# Designing a minibinder against ComK: a greasy helix among basic side chains

The target was the ComK protein from Anaerococcus, and the binder was an 80-residue minibinder. All the structures and binding effects described here were computed; none was measured.

Target sequence: MDKVVAILPTIIKGVGIGCEVYTNKKVFVDRRSCEVFLKHMACERSISVKLMHKNIREILKVSRNLPYCIDAFNVFFPFKINQTENDDFRRGFVNCYYVRDIKNSTIILKNGMTLSSLNRDRALKNNFNNASKIMYMKFARDMAKMRRSMDFIDEIAL

Starting binder sequence: NELTSEWNTFFDLLDEIIQKQIKKSSSSDDDDDDDDDDDDDIDEIYKLINELMDIVASNNSEDSVTQFIKILKKLLKKIK

Computed backbone of the complex, before any changes:
């Protein structure tokens, strides 16, 4: 499956608000809003978004701008991209793993792509730092339990 | 074999360190302290975790096994 880098809101003529999904290989449009698309990604892995966000609120002690944690390489944080009252069009989401830097209200990705935000740097960095902590914690827990990682280490030990 | 047997303990300890850092930062709202003395260790730990993640994501480069062990040894030294 292609690796999702960013999910941005878009208006689809005759349909309403969907999203543009940026992957490592291509860009495609989905008729679901950004958050419905993220819920679909979570559901494909048997993850409840309600439980996910409950756990993240408990860990981070924050109630707003929660990241979505689908797996260690698919932790998405929100950023404001459009000035609008419509929640489905206001925010985009970016994969924390692919962020190289944040400066001048711009998210700079590892592939050179940039995402301009209406958030100030401090707000963007806060969302990124919260997502990063969840990402690191998920990775550590996955490595402690993952059979694939043990197979990798067993090869080294030989 | 020693590395394999300590694997779960190591990553459980790493998870514990990350959770302590999360708790510490959530309790310090008005901290304008720019002193990096204590934070240098946690920043290096995060950097090393990112390097491990990059190796896992790269999928079977001929050097990935050697590089993974090198970075894991650096991280073990930082934890202990």
């Amino acid at each position: 499956m292609d690796k999702v880098v960013a999910i941005l809101p878009t208006i689809i003529k005759g349909v309403g608000i969907g999203c543009e999904v940026y992957t490592n290989k291509k860009v495609f449009v989905d008729r679901r809003s950004c958050e419905v698309f993220l819920k679909h990604m979570a559901c494909e892995r048997s993850i409840s978004v309600k439980l996910m966000h409950k756990n993240i609120r408990e860990i981070l002690k924050v109630s707003r701008n929660l990241p979505y944690c689908i797996d260690a390489f698919n932790v998405f944080f929100p950023f404001k991209i459009n000035q609008t009252e419509n929640d489905d069009f206001r925010r985009g989401f970016v994969n924390c793993y692919y962020v190289r830097d944040i400066k001048n209200s711009t998210i700079i990705l590892k592939n050179g792509m940039t995402l301009s935000s209406l958030n100030r740097d401090r707000a963007l960095k806060n969302n990124f730092n919260n997502a990063s902590k969840i990402m690191y914690m998920k990775f550590a827990r996955d490595m402690a339990k993952m059979r694939r990682s043990m197979d990798f280490i067993d090869e080294i030990a030989l | 074999n020693e590395l394999t047997s300590e694997w779960n303990t190591f990553f459980d300890l790493l998870d514990e360190i990350i959770q302590k850092q999360i708790k510490k930062s959530s309790s310090s709202d008005d901290d304008d302290d720019d002193d990096d003395d204590d934070d240098d260790d946690i920043d290096e730990i995060y950097k090393l975790i990112n390097e491990l993640m990059d190796i896992v994501a790269s999928n079977n480069s001929e050097d990935s096994v050697t590089q993974f062990i090198k970075i894991l040894k650096k991280l073990l030294k930082k934890i202990k």

The site posed a mixed chemical problem. Along one target helix, Tyr136, Met137, Phe139, Ala140, Met143 and Ala144 offered an apolar surface, but Lys133, Arg141, Arg147 and Arg148 lay close by. Beside it, Phe73, Tyr97 and Met135 formed a second apolar patch, with Lys110 nearby. A binder therefore had to bury greasy side chains without leaving the positive charges unanswered.

The starting design met this surface with three helices. In helix 1, Trp7, Phe11, Leu14, Ile18 and Ile22 supplied apolar contacts, and Asp15 paired with the target's Arg141. Helix 2 placed Met53 in the second patch and Asp54 beside Lys110. Helix 3 contributed Phe68, against Met143. Each mutant below was compared with the incumbent, the best design at that point.

## 1. Phe11 to Met, Leu14 to Met, Phe68 to Leu

This mutant brought a large predicted loss, and the starting design remained the incumbent. In it, binder Phe11 had packed against the target's Ala140, Met143 and Ala144, Leu14 against Ala140, and Phe68 against Met143. The model found no convincing placement for the mutant, so there were no new contacts to read. All three replacements were still apolar, so greasiness alone was probably not enough, but the changes cannot be separated.

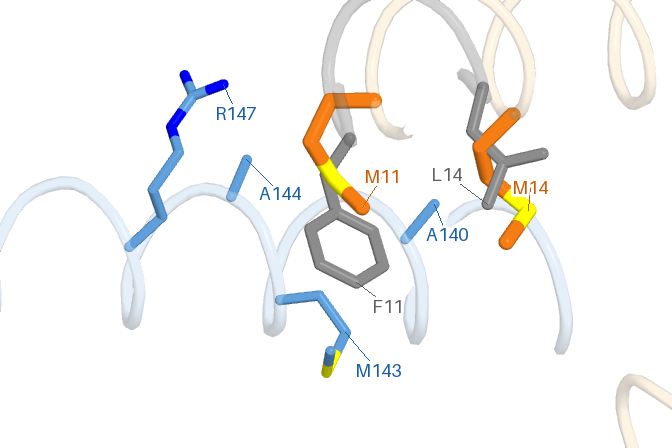
Phe11 to Met and Leu14 to Met, with old side chains in gray, new ones in orange and the target's Ala140, Met143, Ala144 and Arg147 in blue. The close-ups each come from a single predicted structure, whose polar contacts are dashed; the text counts only contacts that most of the models share.

## 2. Leu14 to Arg, Ser64 to Ala, Phe68 to Tyr

The result was again a large predicted loss, and the incumbent stayed. Leu14 had rested on the target's Ala140 and Phe68 on Met143, while Ser64, in helix 3, had no steady contact. No trustworthy pose emerged for the mutant. Arg14 would have put a positive charge near the target's Arg141, a plausible source of trouble, though the change at Phe68 may have contributed.

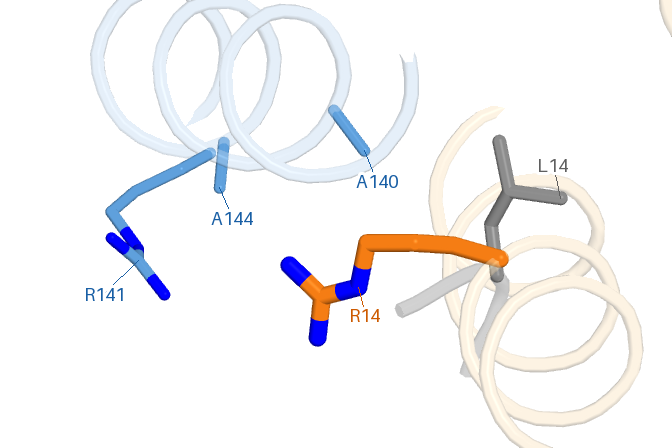
Leu14 to Arg, shown with the target's Ala140, Arg141 and Ala144.

## 3. Ser26 to Pro, Asn50 to Ser, Val65 to Thr

There was no clear predicted change, and the incumbent was kept. Ser26, near the end of helix 1, had only grazed the target's Leu60 and Lys61, and Pro26 made no steady contact. In helix 2, Asn50 had hydrogen-bonded to Tyr136, whereas Ser50 merely brushed it. In helix 3, Val65 gave up its packing on Phe152 and Ile156 when it became Thr. Trp7 also lost contact with Ile153. The contacts do not explain why so many losses cost so little.

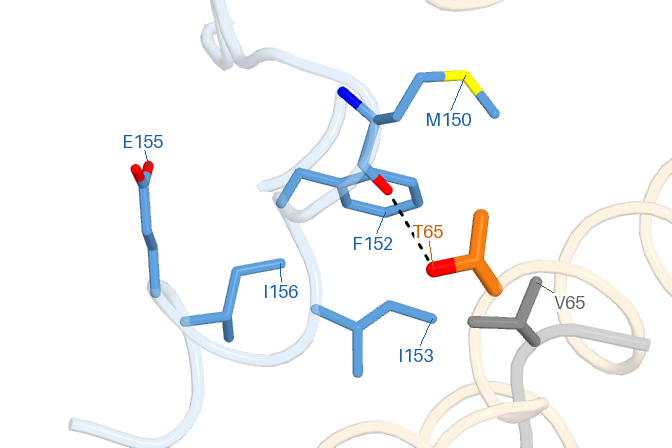
Val65 to Thr, shown with the target's Met150, Phe152, Ile153, Glu155 and Ile156.

## 4. Ser25 to Glu, Asp30 to Gly, Asn50 to His

Here the outcome was a plain predicted gain, and this mutant became the incumbent. Ser25, in helix 1, had hydrogen-bonded to the target's Lys133; Glu25 formed a salt bridge with it. In helix 2, His50 kept the hydrogen bond to Tyr136, added one to Lys110, and packed on Tyr97 as well as Tyr136. Residue 30, in the loop, had no steady contact before or after. Glu's negative charge plausibly suited Lys133, but the share owed to each change is unknown.

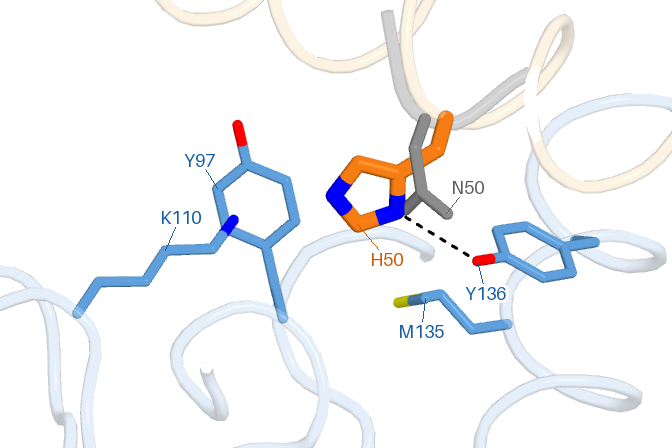
Asn50 to His, shown with the target's Tyr97, Lys110, Met135 and Tyr136.

## 5. Thr4 to Asn, Trp7 to Tyr, Ile49 to Thr

The mutant showed a plain predicted loss, leaving the incumbent in place. Trp7, early in helix 1, had packed on the target's Met143 and Ile153 and hydrogen-bonded to the backbone of Met143; Tyr7 held no steady contact. At position 4, a faint touch on Ile153 became a faint touch on Arg147. Thr49, in helix 2, still packed on Tyr136 and Phe139. Asp12 gained a salt bridge with Arg148, and Gln19 a hydrogen bond to Arg141. The lost apolar contact at position 7 probably outweighed these polar gains in this combination.

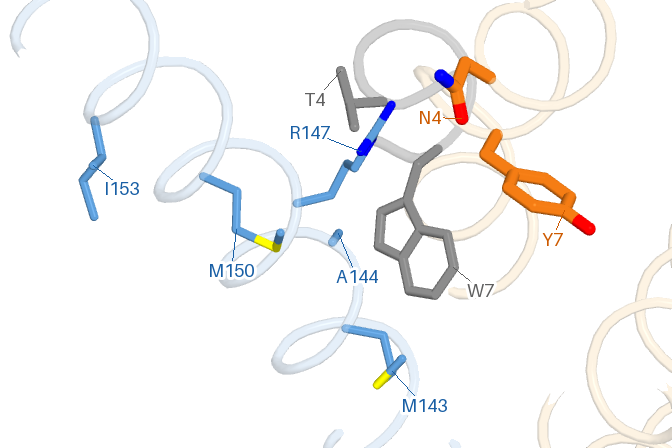
Trp7 to Tyr and Thr4 to Asn, shown with the target's Met143, Ala144, Arg147, Met150 and Ile153.

## 6. Thr4 to Asn, Phe11 to Glu, Asp15 to Thr

This combination gave a plain predicted loss, and the incumbent stood. Phe11 had packed on the target's Met143 and Ala144; Glu11 instead packed on Ala144 and Arg141, with a salt bridge to the latter. Asp15 had supplied that same pairing, and Thr15 only skimmed Met137. Asn4 hydrogen-bonded to Asp151, and Asn8 to Arg148, but Trp7 lost its hydrogen bond to the Met143 backbone and Leu14 its packing on Ala140. One likely reading is that the acid partner for Arg141 had only moved, while apolar contact was lost.

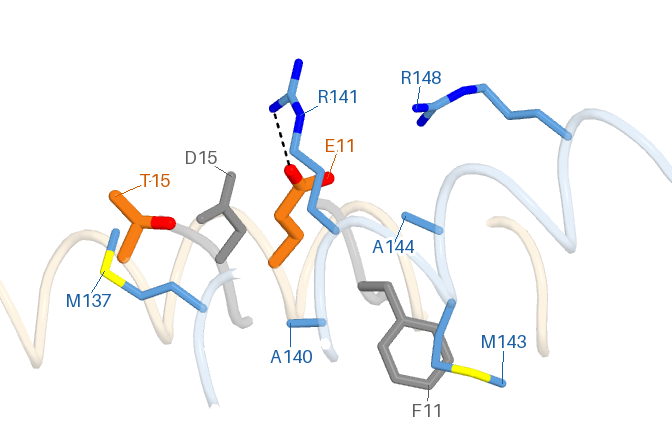
Phe11 to Glu and Asp15 to Thr, shown with the target's Met137, Ala140, Arg141, Met143, Ala144 and Arg148.

## 7. Leu14 to Phe, Ile49 to Met, Met53 to Ile

A large predicted loss followed, and the incumbent was retained. Leu14 had packed on the target's Ala140, and Ile49 on Tyr136 and Phe139. Met53, in helix 2, had touched Ala72, Phe73, Tyr97, Met135, Tyr136 and Phe139. The model gave no reliable pose for the mutant. Since every replacement was apolar, a mismatch of size or shape is a reasonable suspicion, but it cannot be assigned to one position.

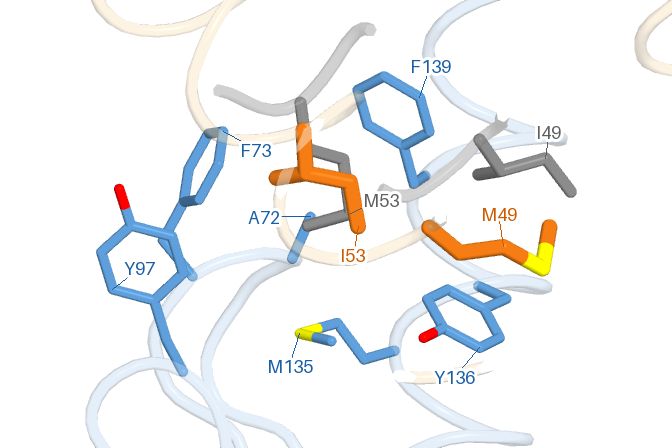
Met53 to Ile and Ile49 to Met, shown with the target's Ala72, Phe73, Tyr97, Met135, Tyr136 and Phe139.

## 8. Phe11 to Glu, Ser26 to Thr, Val65 to Ile

The model returned a plain predicted loss, so the incumbent was unchanged. Phe11 had packed on the target's Met143 and Ala144; Glu11 kept only Ala144 and formed no salt bridge. Ser26 had hydrogen-bonded to the Leu60 backbone and packed on Lys61, and Thr26 kept just the packing. Ile65 lost Val65's contact with Ile156. Asp15 also lost its packing on Arg141. An acid at position 11 without a basic partner probably paid poorly for the lost apolar contact.

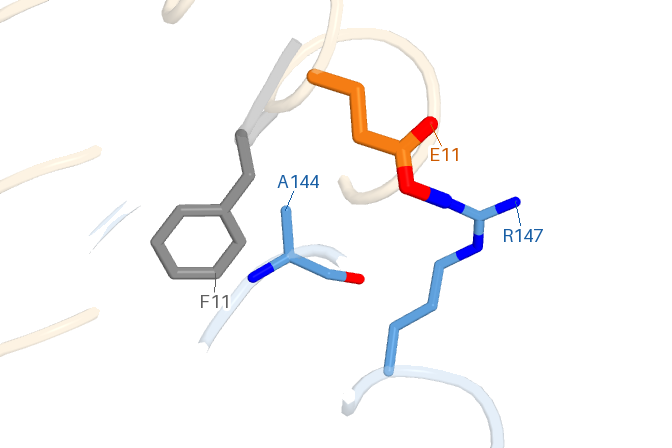
Phe11 to Glu, with the old binder laid onto the new pose and the target's Ala144 and Arg147 shown.

## 9. Thr9 to Gln, Ser26 to Leu, Ile49 to Val

No clear predicted change resulted, and the incumbent was carried forward. Position 9, in helix 1, had no steady contact with either residue. Leu26 packed on the target's Leu60 and Lys61, replacing Ser26's hydrogen bond to the Leu60 backbone and its packing on Lys61. Val49 kept Ile49's contacts with Tyr136 and Phe139. The added apolar contact at position 26 may simply have offset the lost hydrogen bond.

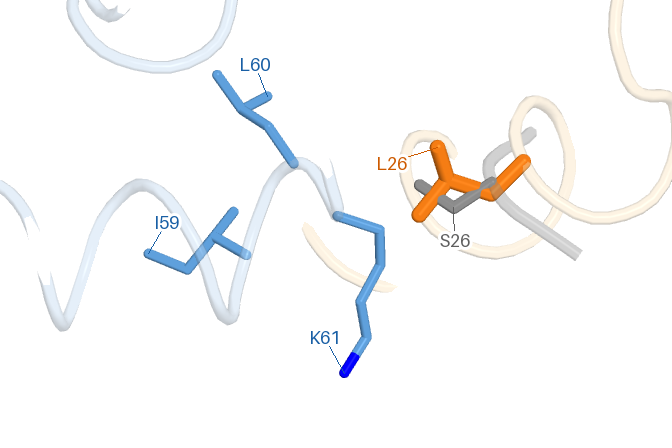
Ser26 to Leu, shown with the target's Ile59, Leu60 and Lys61.

## 10. Phe11 to Leu, Asp15 to Glu, Ile22 to Thr

This mutant suffered a plain predicted loss, and the incumbent remained. Leu11 only grazed the target's Ala140 and Ala144, where Phe11 had packed on Met143 and Ala144. Glu15 kept the negative charge but lost Asp15's salt bridge with Arg141. Ile22, in helix 1, had packed on Ile59, Leu60 and Lys133; Thr22 had no steady contact. The pose shifted, and His50 lost its hydrogen bond to Lys110. Smaller or more polar side chains probably weakened the apolar contact, though the shift blurs any single cause.

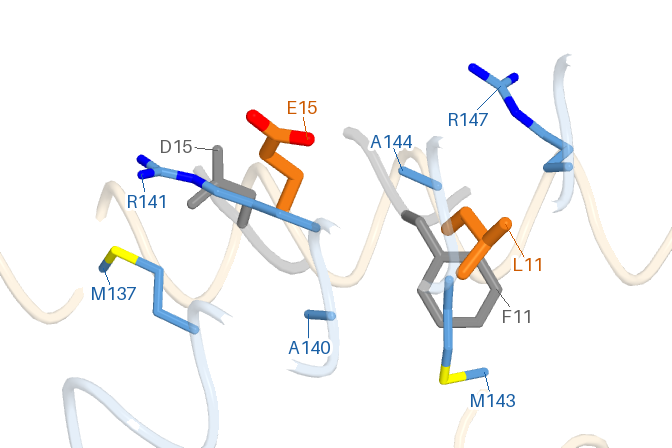
Phe11 to Leu and Asp15 to Glu, shown with the target's Met137, Ala140, Arg141, Met143, Ala144 and Arg147.

## 11. Leu14 to Ser, Glu25 to Lys, Ile49 to Leu

The predicted loss was large, and the incumbent kept its place. Ser14 gave up Leu14's contact with the target's Ala140. Glu25 had formed a salt bridge with Lys133, whereas Lys25 packed against that like-charged residue. Leu49 held Tyr136 but not Phe139. The pose shifted: Trp7 lost Met143, while Asn8, Phe11 and Asp12 turned to Arg147. Lost apolar contact and like charges both fit the result, but neither is isolated.

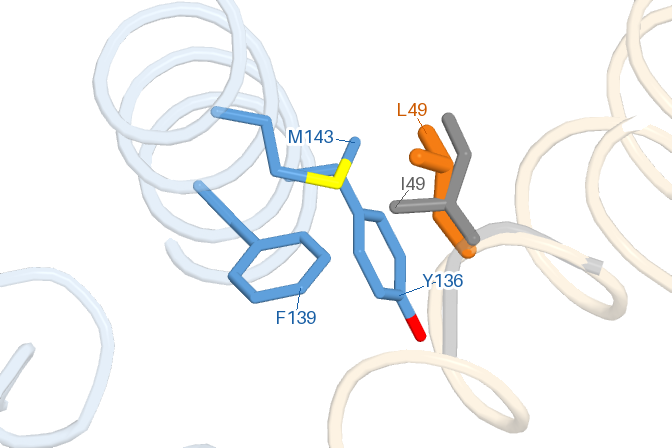
Ile49 to Leu, shown with the target's Tyr136, Phe139 and Met143.

## 12. Leu14 to Arg, Asp15 to Tyr, Val65 to Ser

Another large predicted loss left the incumbent untouched. The binder adopted a different pose, in which Arg14 and Ser65 had no steady contact, against Leu14's earlier packing on the target's Ala140 and Val65's on Ile156. Asp15 had paired with Arg141; Tyr15 packed on Asn129, Asn130 and Lys133, hydrogen-bonding to Asn130 and, through its own backbone, to Asn129. Replacing an apolar and an acidic residue near Arg141 probably removed much of what had favored the original pose.

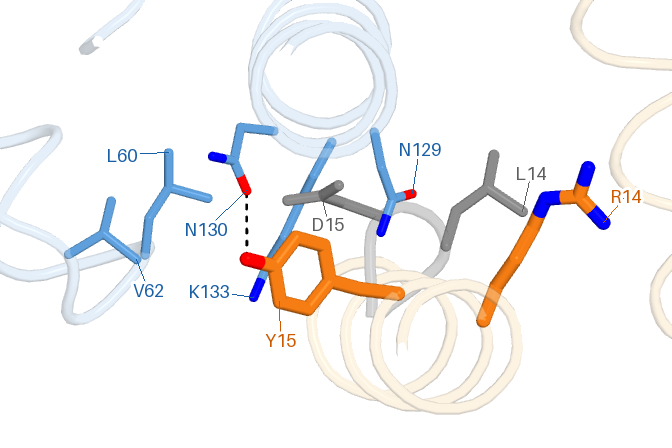
Asp15 to Tyr and Leu14 to Arg, with the old binder laid onto the new pose and the target's Leu60, Val62, Asn129, Asn130 and Lys133 shown.

## 13. Glu6 to Leu, Trp7 to Tyr, Phe11 to Glu

The outcome was a plain predicted gain, and this mutant became the incumbent. Tyr7 packed on the target's Met143, Ala144 and Arg147, where Trp7 had packed on Met143 and Ile153 and hydrogen-bonded to the Met143 backbone. Glu11 formed salt bridges with Arg141 and Arg148 and packed on Ala140, Arg141 and Ala144. Asn1 and Thr4 gained hydrogen bonds to Asp151, though Asp15 lost Arg141. Position 6, in helix 1, made no steady contact either way. Glu11's pairing with two arginines may have repaid the loss of Phe11, but the changes were not tested apart.

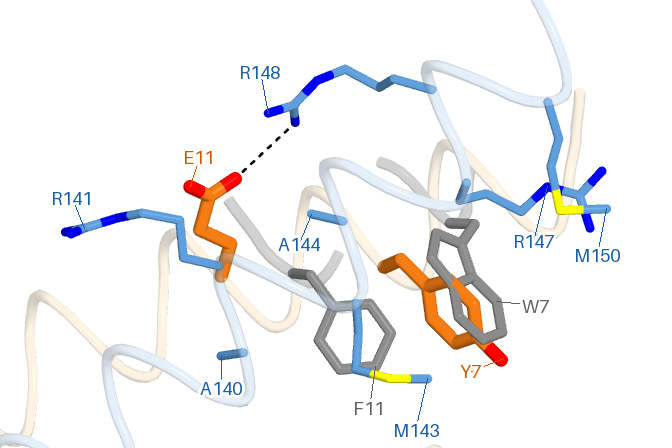
Phe11 to Glu and Trp7 to Tyr, shown with the target's Ala140, Arg141, Met143, Ala144, Arg147, Arg148 and Met150.

## 14. Tyr7 to Glu, Glu11 to Tyr, His50 to Arg

This set produced a large predicted loss, and the incumbent held. Glu7 exchanged Tyr7's packing on the target's Met143, Ala144 and Arg147 for a salt bridge with Arg147. Tyr11 packed on Met143 and Ala144 but lost Glu11's salt bridges with Arg141 and Arg148. His50 had hydrogen-bonded to Lys110; Arg50 sat close to that like charge, with hydrogen bonds to Tyr136 and the Tyr97 backbone. Asp15 regained its salt bridge with Arg141. Repulsion at Lys110 is one plausible contributor among several.

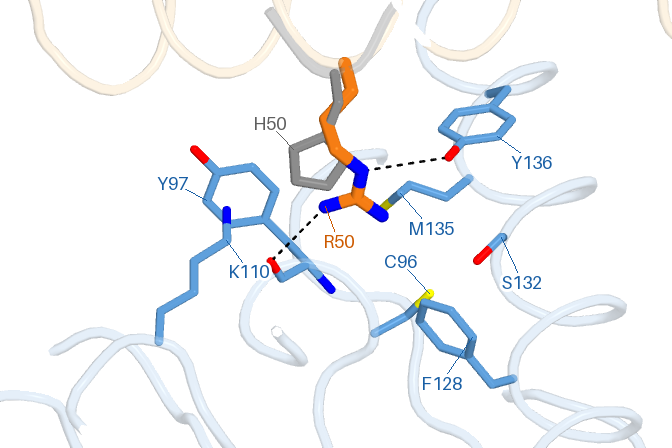
His50 to Arg, shown with the target's Cys96, Tyr97, Lys110, Phe128, Ser132, Met135 and Tyr136.

## 15. Ile18 to Val, Ile49 to Phe, Phe68 to Ala

The prediction was a large loss, and the incumbent was not displaced. Ile18, midway along helix 1, had packed on the target's Lys133 and Met137, Ile49 on Tyr136, and Phe68 on Phe139 and Met143. The mutant yielded no dependable pose. Ala68 removed most of a large apolar side chain, a likely contributor, but the other two changes may also have mattered.

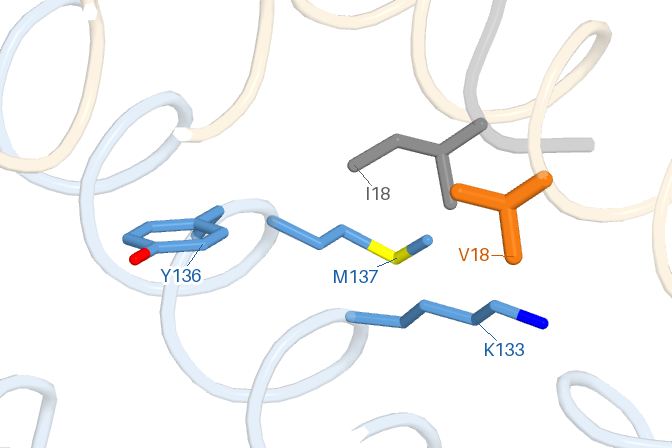
Ile18 to Val, shown with the target's Lys133, Tyr136 and Met137.

## 16. Tyr7 to Arg, Tyr46 to Gln, Met53 to Gln

This mutant, too, had a large predicted loss, and the incumbent stayed. Tyr7 had packed on the target's Met143, Ala144 and Arg147, Tyr46 on Tyr136, and Met53 on Phe73, Tyr97, Met135, Tyr136 and Phe139. No believable pose was found. Polar Gln53 was poorly suited to that apolar patch, and Arg7 would have brought positive charge toward Arg147; either could have contributed.

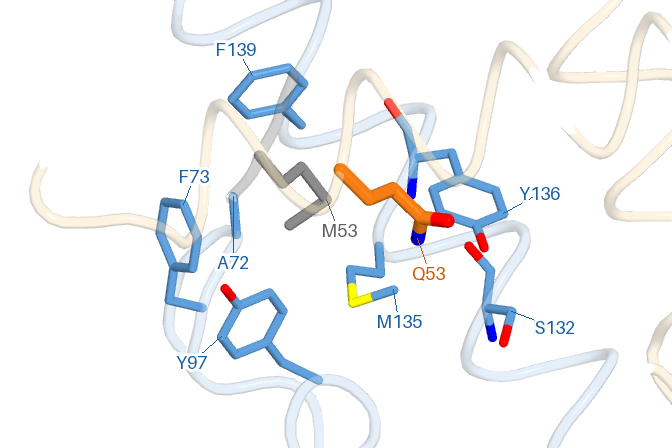
Met53 to Gln, with the variant laid onto the earlier design's pose and the target's Ala72, Phe73, Tyr97, Ser132, Met135, Tyr136 and Phe139 shown.

## The final design and what this target wants

The best design was the mutant with Leu6, Tyr7 and Glu11, which also carried Glu25, Gly30 and His50 from the earlier gain. Its predicted gain over the starting design was large, and its modelled interface was confident.

Final binder sequence: NELTSLYNTFEDLLDEIIQKQIKKESSSDGDDDDDDDDDDDIDEIYKLIHELMDIVASNNSEDSVTQFIKILKKLLKKIK

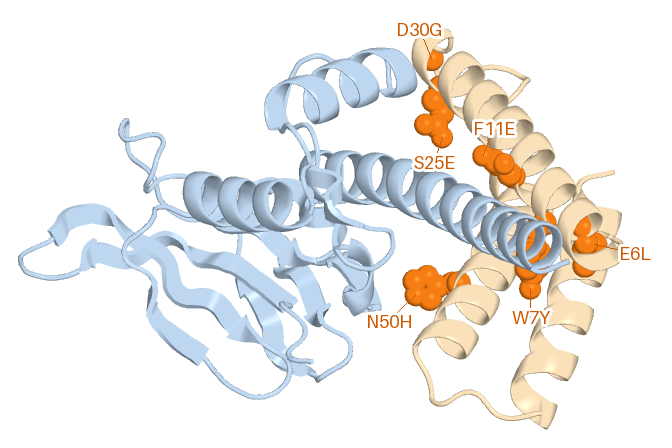
The whole final complex, with the target in pale blue, the binder in pale orange and the side chains that differ from the start as orange spheres.

The predictions favor an apolar core with acids at its basic edges. Leu14, Met53 and Phe68 appear to carry much of that core: every replacement tried at these positions, apolar or polar, came with a large predicted loss, though always alongside other changes. Ile18 and Ile22 are also best kept apolar, on thinner evidence. Position 49 accepted Val, while Thr, Leu, Met and Phe all appeared in losing combinations.

Around the core, charge should complement the target. Glu25 suits Lys133, and Lys there is best avoided. His50 suits the surroundings of Lys110 better than Arg, whose like charge is a concern. Asp54 also pairs with Lys110 and was never varied.

Positions 7 and 11 depend on context. Tyr7 and Glu11 each appeared in losing combinations, yet together, with Leu6, they accompanied a gain. Glu11 looks most useful when it reaches both Arg141 and Arg148, and Tyr7 when it packs on Met143, Ala144 and Arg147. Glu or Arg at position 7 came only with large losses. Asp15 remains the safest choice at its position, although its pairing with Arg141 was absent from the final design. Positions 26 and 65 tolerated some changes without clear cost, so they seem less critical than the core.